Mutating a minibinder against the phosphocarrier protein HPr

The target is the bacterial phosphocarrier protein HPr.

Target sequence: MEREIKEDKMLEFQYVIKDETGLHARPAGMLAKLVKDADCAVTITKGDKSIDAGKLIAVMGLGIHKGDEITVSADDEEVLVRLKEFFETYL

Starting binder sequence: GKTYRIELYDKEEGINFVIESKIVRRRKSYDVYLEVKSDLGSSAVTFTAPKEEFFEDFAAKLDENLVKAAPGASNKVLNKVHEAFFMLILRALQ

A model of the two together, with the target as the first chain:
């Protein structure tokens, strides 16, 4: 029993966007910086599309608007806590 | 290199912004000068960004300089001004 089970390394939370403008350039840029500084893989999923949260253009390309539900996934719980706080603060 | 410039007036908070950037394309990177001026202050930065991270780096530097140049401006105003200039750059370089 030398290794942890790999199936649970990707943790996640769901979030419903509250910002009137959605996930536009400034918050998408803030998100990309947060992801880059965390040095941790972070995925945003809307419906059946998933993208790297560190790629600003890809994030903007998902067309995330107020009322949309997204899933945010990462393999680090502390990173997810910070991500959840970010969404609650700016989105 | 090219120079990009926009002047914006926010009616809700009564703040005028002038944003200017000079962007020089290199083989694998961009050299960038960015200056944000507002009625509340100003801020400028020079940086180099790899091509594959350019938009992420530019968006972050733009936000940092907006916050510095417009202390006390609301997130709503900063979001709007950031979007206007960032989209100008995105259309120009994509």

All structures and binding effects described here are computational predictions, not experimental measurements.

The first candidate is Ala59→Asp, in the binder's first helix, where alanine only grazes the target's Gly29 and Leu56. The mutation is computed to be unfavorable. Aspartate lies against Leu56, while the binder's Glu56 loses contact with target Ala32 and its Asp57 loses a salt bridge to target Lys36. A larger side chain probably fits poorly here, so the starting design remains the parent.

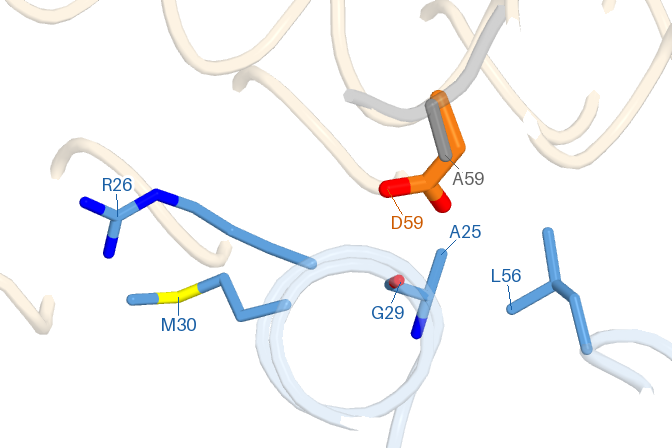
Ala59→Asp with target Ala25, Arg26, Gly29, Met30 and Leu56, showing the old side chain in gray, the new one in orange and target residues in blue. In every panel, a dashed line is a polar contact in that particular model; the text goes by what most predictions agree on, which may be fewer bonds.

Leu78→Glu replaces a leucine in the second helix that rests against the target's Arg26. Predicted affinity is much lower. Glutamate forms a salt bridge with Arg26, but the binder's Asn75 loses its hydrogen bond to that arginine. The new charge pair apparently cannot make up for this bond and leucine's nonpolar surface.

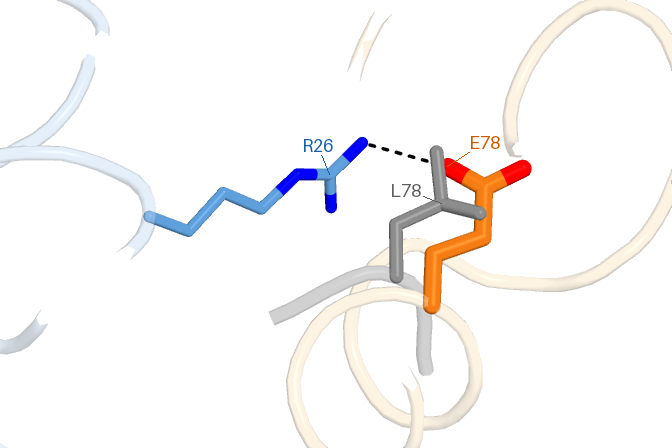
Leu78→Glu beside target Arg26.

Asn75→Gly alters the second-helix residue that hydrogen-bonds to target Arg26. The modelled interaction gets weaker. Glycine hardly reaches the arginine, so the likely cost is the missing polar partner, perhaps along with a more flexible helix.

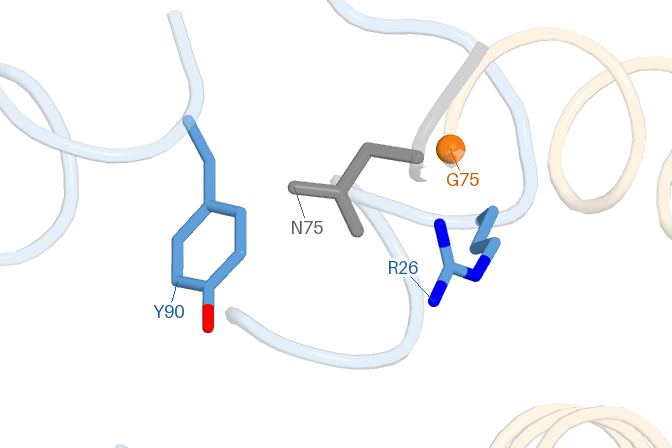
Asn75→Gly with target Arg26 and Tyr90.

Glu83→Asp shortens a second-helix side chain that hydrogen-bonds to the backbone of target Ala25. This is predicted to be beneficial, and the candidate becomes the parent. Aspartate hydrogen-bonds to the target's His24 and to the backbone of both Ala25 and Arg26, and fits closely against His24 and Ala25. The shorter reach seems to place the carboxylate where several donors meet, outweighing some packing lost by the binder's Asp63 and His82.

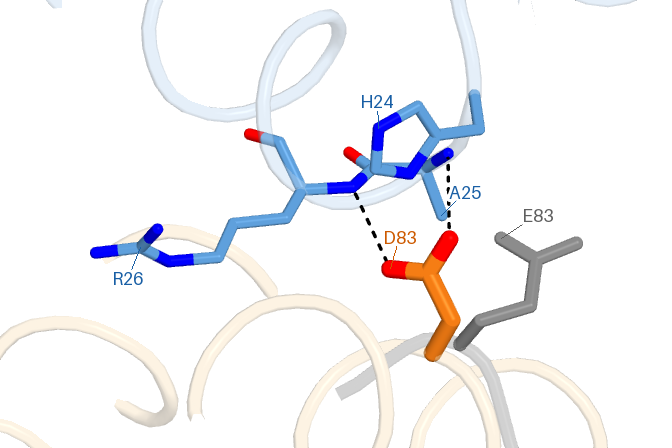
Glu83→Asp with target His24, Ala25 and Arg26.

Phe86→Tyr adds a hydroxyl to a second-helix ring that contacts target Ala25 and Leu56. Predicted binding is weaker. Tyrosine keeps both contacts, so they do not explain the result; the hydroxyl may lack a partner in these nonpolar surroundings.

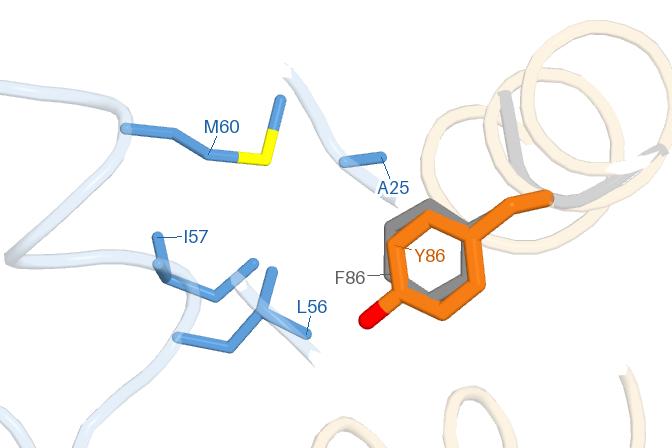
Phe86→Tyr with target Ala25, Leu56, Ile57 and Met60.

Ala59→Val returns to the alanine that lightly brushes target Gly29 and Leu56. The change is computed to be strongly unfavorable. Valine presses against both residues, and the binder's Glu56 loses contact with target Ala32. Since charged and nonpolar replacements both fare poorly, limited room is the likeliest cause.

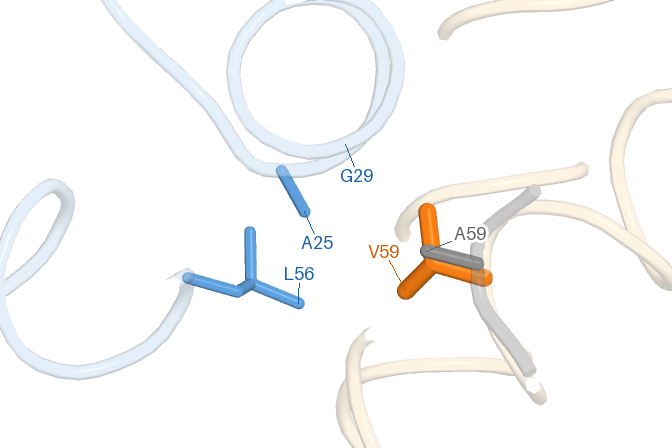
Ala59→Val with target Ala25, Gly29 and Leu56.

In His82→Trp, the residue replaced is a second-helix histidine lying against target Arg26. Predicted affinity is lower. Tryptophan touches both Ala25 and Arg26, but the binder's Phe86 loses target Ala25 and its Glu56 loses Ala32. The double ring may be bulky enough to disturb its neighbors.

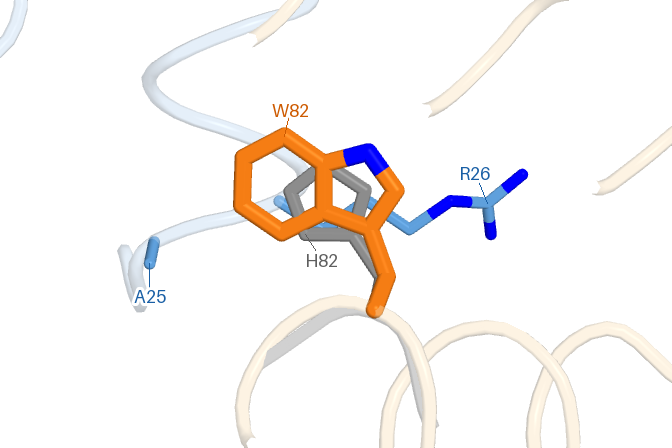
His82→Trp with target Ala25 and Arg26.

Asp83→Asn removes the charge from the side chain bonded to target His24 and the Ala25 and Arg26 backbone. The mutation is predicted to be deleterious. Asparagine loses those hydrogen bonds and only skims His24 and Ala25. As the two side chains are nearly the same size, the site appears to need a carboxylate as well as a short reach.

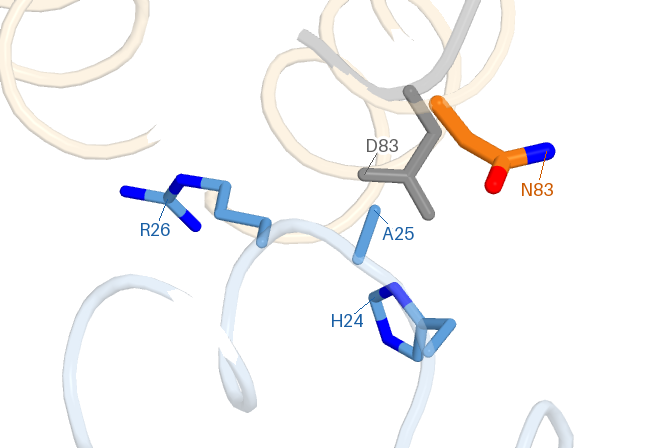
Asp83→Asn with target His24, Ala25 and Arg26.

Asp57→Asn makes the same exchange in the first helix, where aspartate forms a salt bridge with target Lys36. It is predicted to be neutral, and the parent is kept. Asparagine has no consistent contact with the target. The bridge probably contributes little, perhaps because the binder's Glu53 also pairs with that lysine.

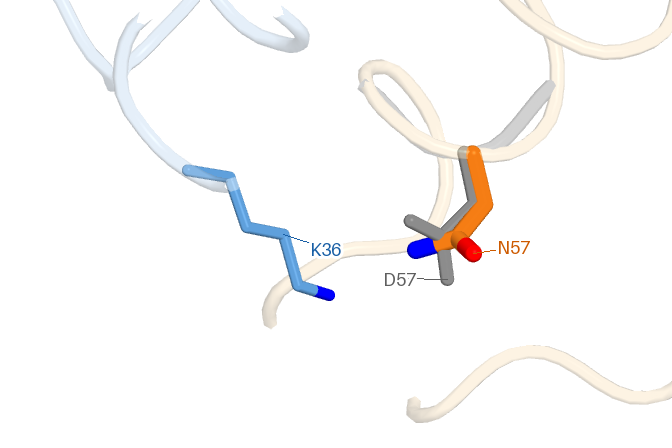
Asp57→Asn beside target Lys36.

Leu90→Asp changes a second-helix leucine that sits against target Ile57. The modelled interaction weakens. Aspartate makes only marginal contact with Ile57, and although the binder's Phe86 now reaches that residue, a short charged group is probably a poor match for its hydrophobic surface.

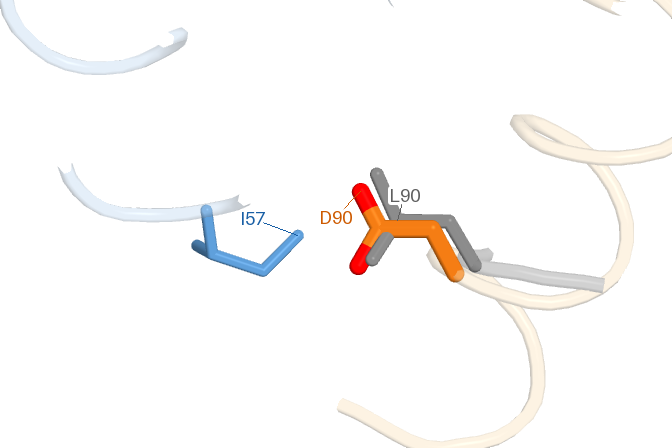
Leu90→Asp beside target Ile57.

Asp63→Trp replaces a first-helix aspartate that is salt-bridged to target Arg26. Predicted binding is far weaker. Tryptophan lies against the arginine, but the binder's Asn75 and Leu78 both lose their hold on it, and the Asp57 bridge to target Lys36 also goes. The large ring seems to disrupt the whole group around Arg26 as well as removing its charge partner.

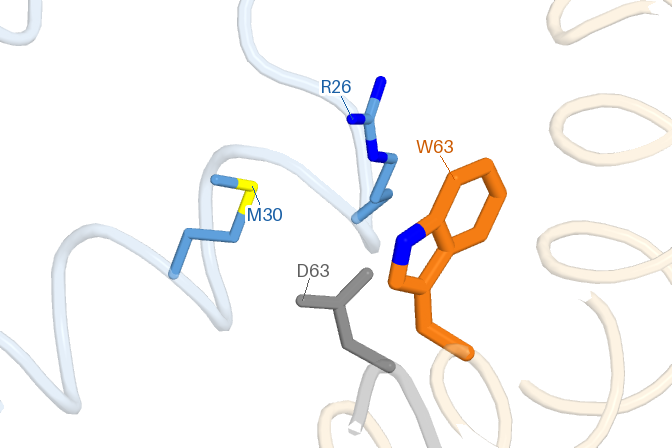
Asp63→Trp with target Arg26 and Met30.

Glu56→Trp concerns a first-helix glutamate that contacts target Ala32 and Leu56 and hydrogen-bonds to the Leu56 backbone. The outcome is computed to be highly unfavorable. Tryptophan instead rests on target Ala32, Lys33 and Lys36. Both salt bridges to Lys36 disappear, as does the bond from binder Asp83 to the Arg26 backbone, suggesting that the ring both forfeits an anchor and shifts the interface.

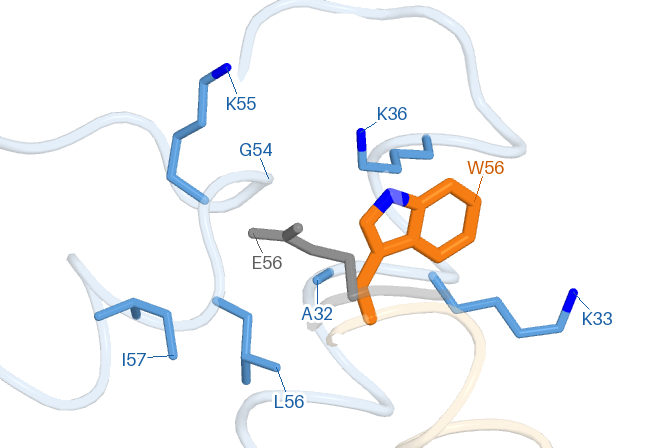
Glu56→Trp with target Ala32, Lys33, Lys36, Gly54, Lys55, Leu56 and Ile57.

Asp83→Lys reverses the charge of the residue that hydrogen-bonds to target His24, Ala25 and Arg26. Predicted affinity drops sharply. Lysine leaves that site and just brushes target Thr21. Long, positive and unable to accept hydrogen bonds, it is presumably the opposite of what these donors need.

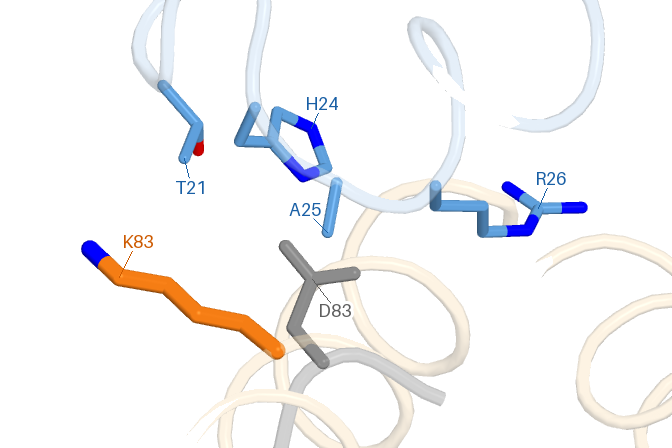
Asp83→Lys with target Thr21, His24, Ala25 and Arg26.

His82→Phe is another replacement for the histidine next to target Arg26. Predicted binding is stronger, and this candidate becomes the parent. Phenylalanine contacts both Ala25 and Arg26. The binder's Glu56 loses target Ala32, as it does with tryptophan here, but Phe86 keeps its contact with Ala25. A single nonpolar ring likely fills the space without crowding it.

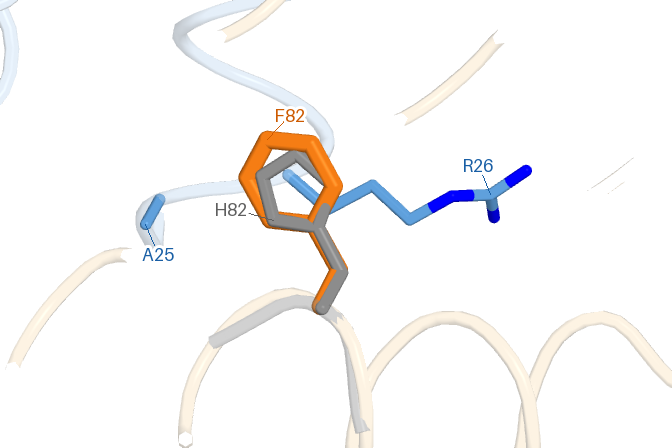
His82→Phe with target Ala25 and Arg26.

Asn75→Asp puts a charge on a residue that, in this parent, hydrogen-bonds to target Arg26 and touches Tyr90. Predicted affinity is essentially unchanged, so asparagine stays. Aspartate forms a salt bridge with Arg26 and gives up the Tyr90 contact. Either polar partner seems to serve the arginine, whereas glycine offers it none.

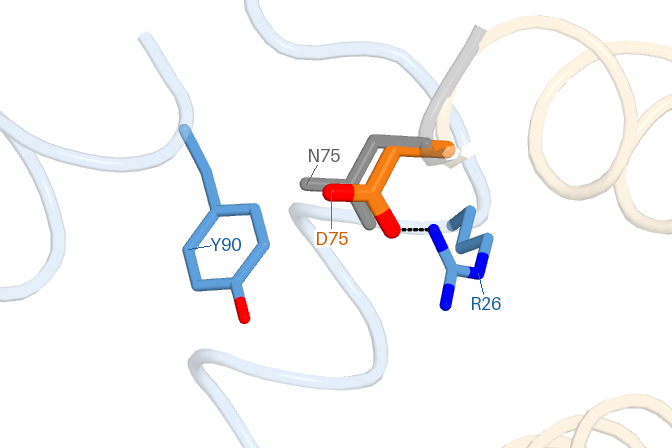
Asn75→Asp with target Arg26 and Tyr90.

Glu56→Met revisits the glutamate that lies against target Leu56 and bonds to its backbone. This is predicted to be deleterious. Methionine contacts target Ala32 and Lys36 instead. Like tryptophan, it fails to keep the backbone hydrogen bond, which points to that bond as glutamate's main contribution.

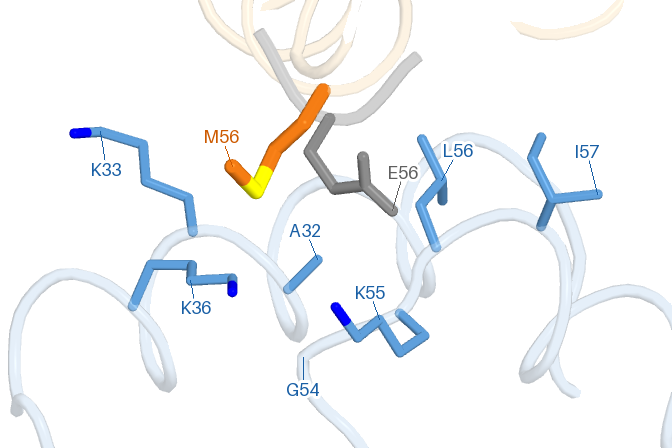
Glu56→Met with target Ala32, Lys33, Lys36, Gly54, Lys55, Leu56 and Ile57.

Glu53→Asp shortens a binder loop residue that forms a salt bridge with target Lys36. The modelled interaction is about as strong as before, and the parent stands. Aspartate has only slight contact with Lys36 and Lys55, while the binder's Glu56 gains a bridge to target Lys55. One charge pair may simply substitute for another.

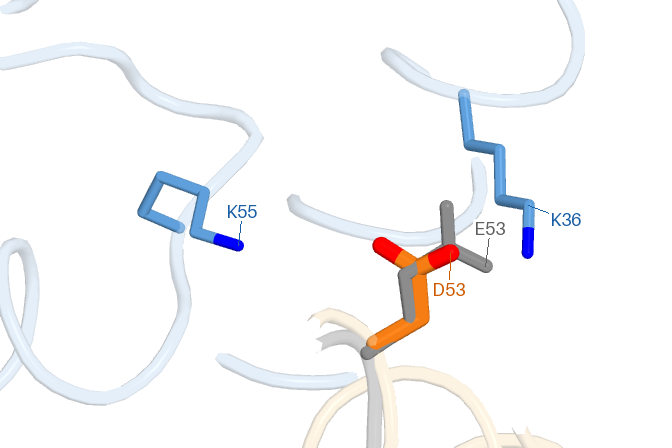
Glu53→Asp with target Lys36 and Lys55.

Asn79→Asp changes a second-helix residue that touches target His24 and hydrogen-bonds to Arg26. The effect is computed to be neutral, and the mutation is not kept. Aspartate gains a hydrogen bond to His24 and a salt bridge with Arg26, but sits near the target's Asp19. Repulsion between the two acids may cancel the gains.

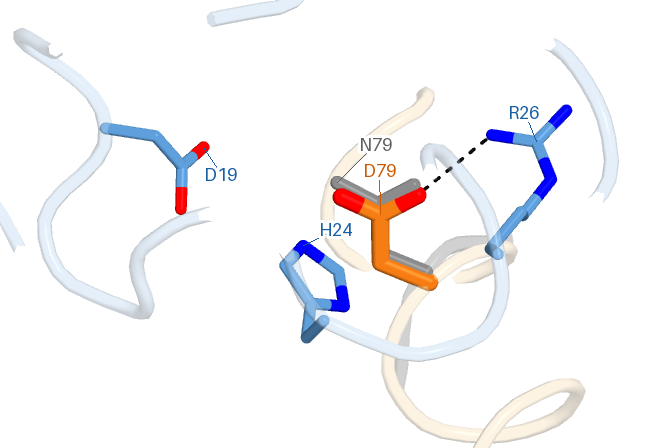
Asn79→Asp with target Asp19, His24 and Arg26.

The best design overall carries Glu83→Asp + His82→Phe. Its predicted affinity is much higher than that of the starting design, and its interface is modelled with confidence.

Final binder sequence: GKTYRIELYDKEEGINFVIESKIVRRRKSYDVYLEVKSDLGSSAVTFTAPKEEFFEDFAAKLDENLVKAAPGASNKVLNKVFDAFFMLILRALQ

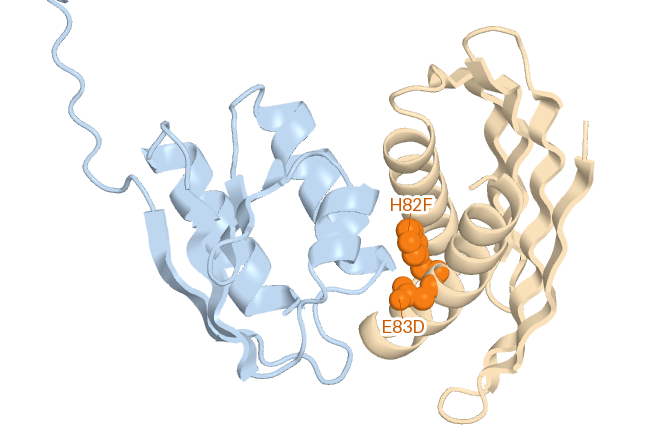
The final complex, with the target in pale blue, the binder in pale orange and the side chains that differ from the start as orange spheres.

The predictions favor a binder that closely complements HPr's His24, Ala25 and Arg26. Binder position 83 does best with a short carboxylate, and position 82 with a single nonpolar ring. Target Arg26 is best surrounded by a mixture of chemistries: an acid at binder position 63, leucine at 78, and polar partners at 75 and 79, where asparagine and aspartate do about equally well.

Around the target's Leu56 and Ile57, the predictions favor the binder's nonpolar Phe86 and Leu90, a small alanine at 59, and Glu56 for its backbone hydrogen bond. Binder Phe55 also contacts Ile57, though it is untested. The salt bridges from binder positions 53 and 57 to target Lys36 each appear dispensable on their own. The changes to avoid are extra bulk at 59, tryptophan at 56, 63 or 82, polar groups in place of nonpolar contacts at 78, 86 and 90, and anything that gives up the hydrogen bonds to the target's backbone.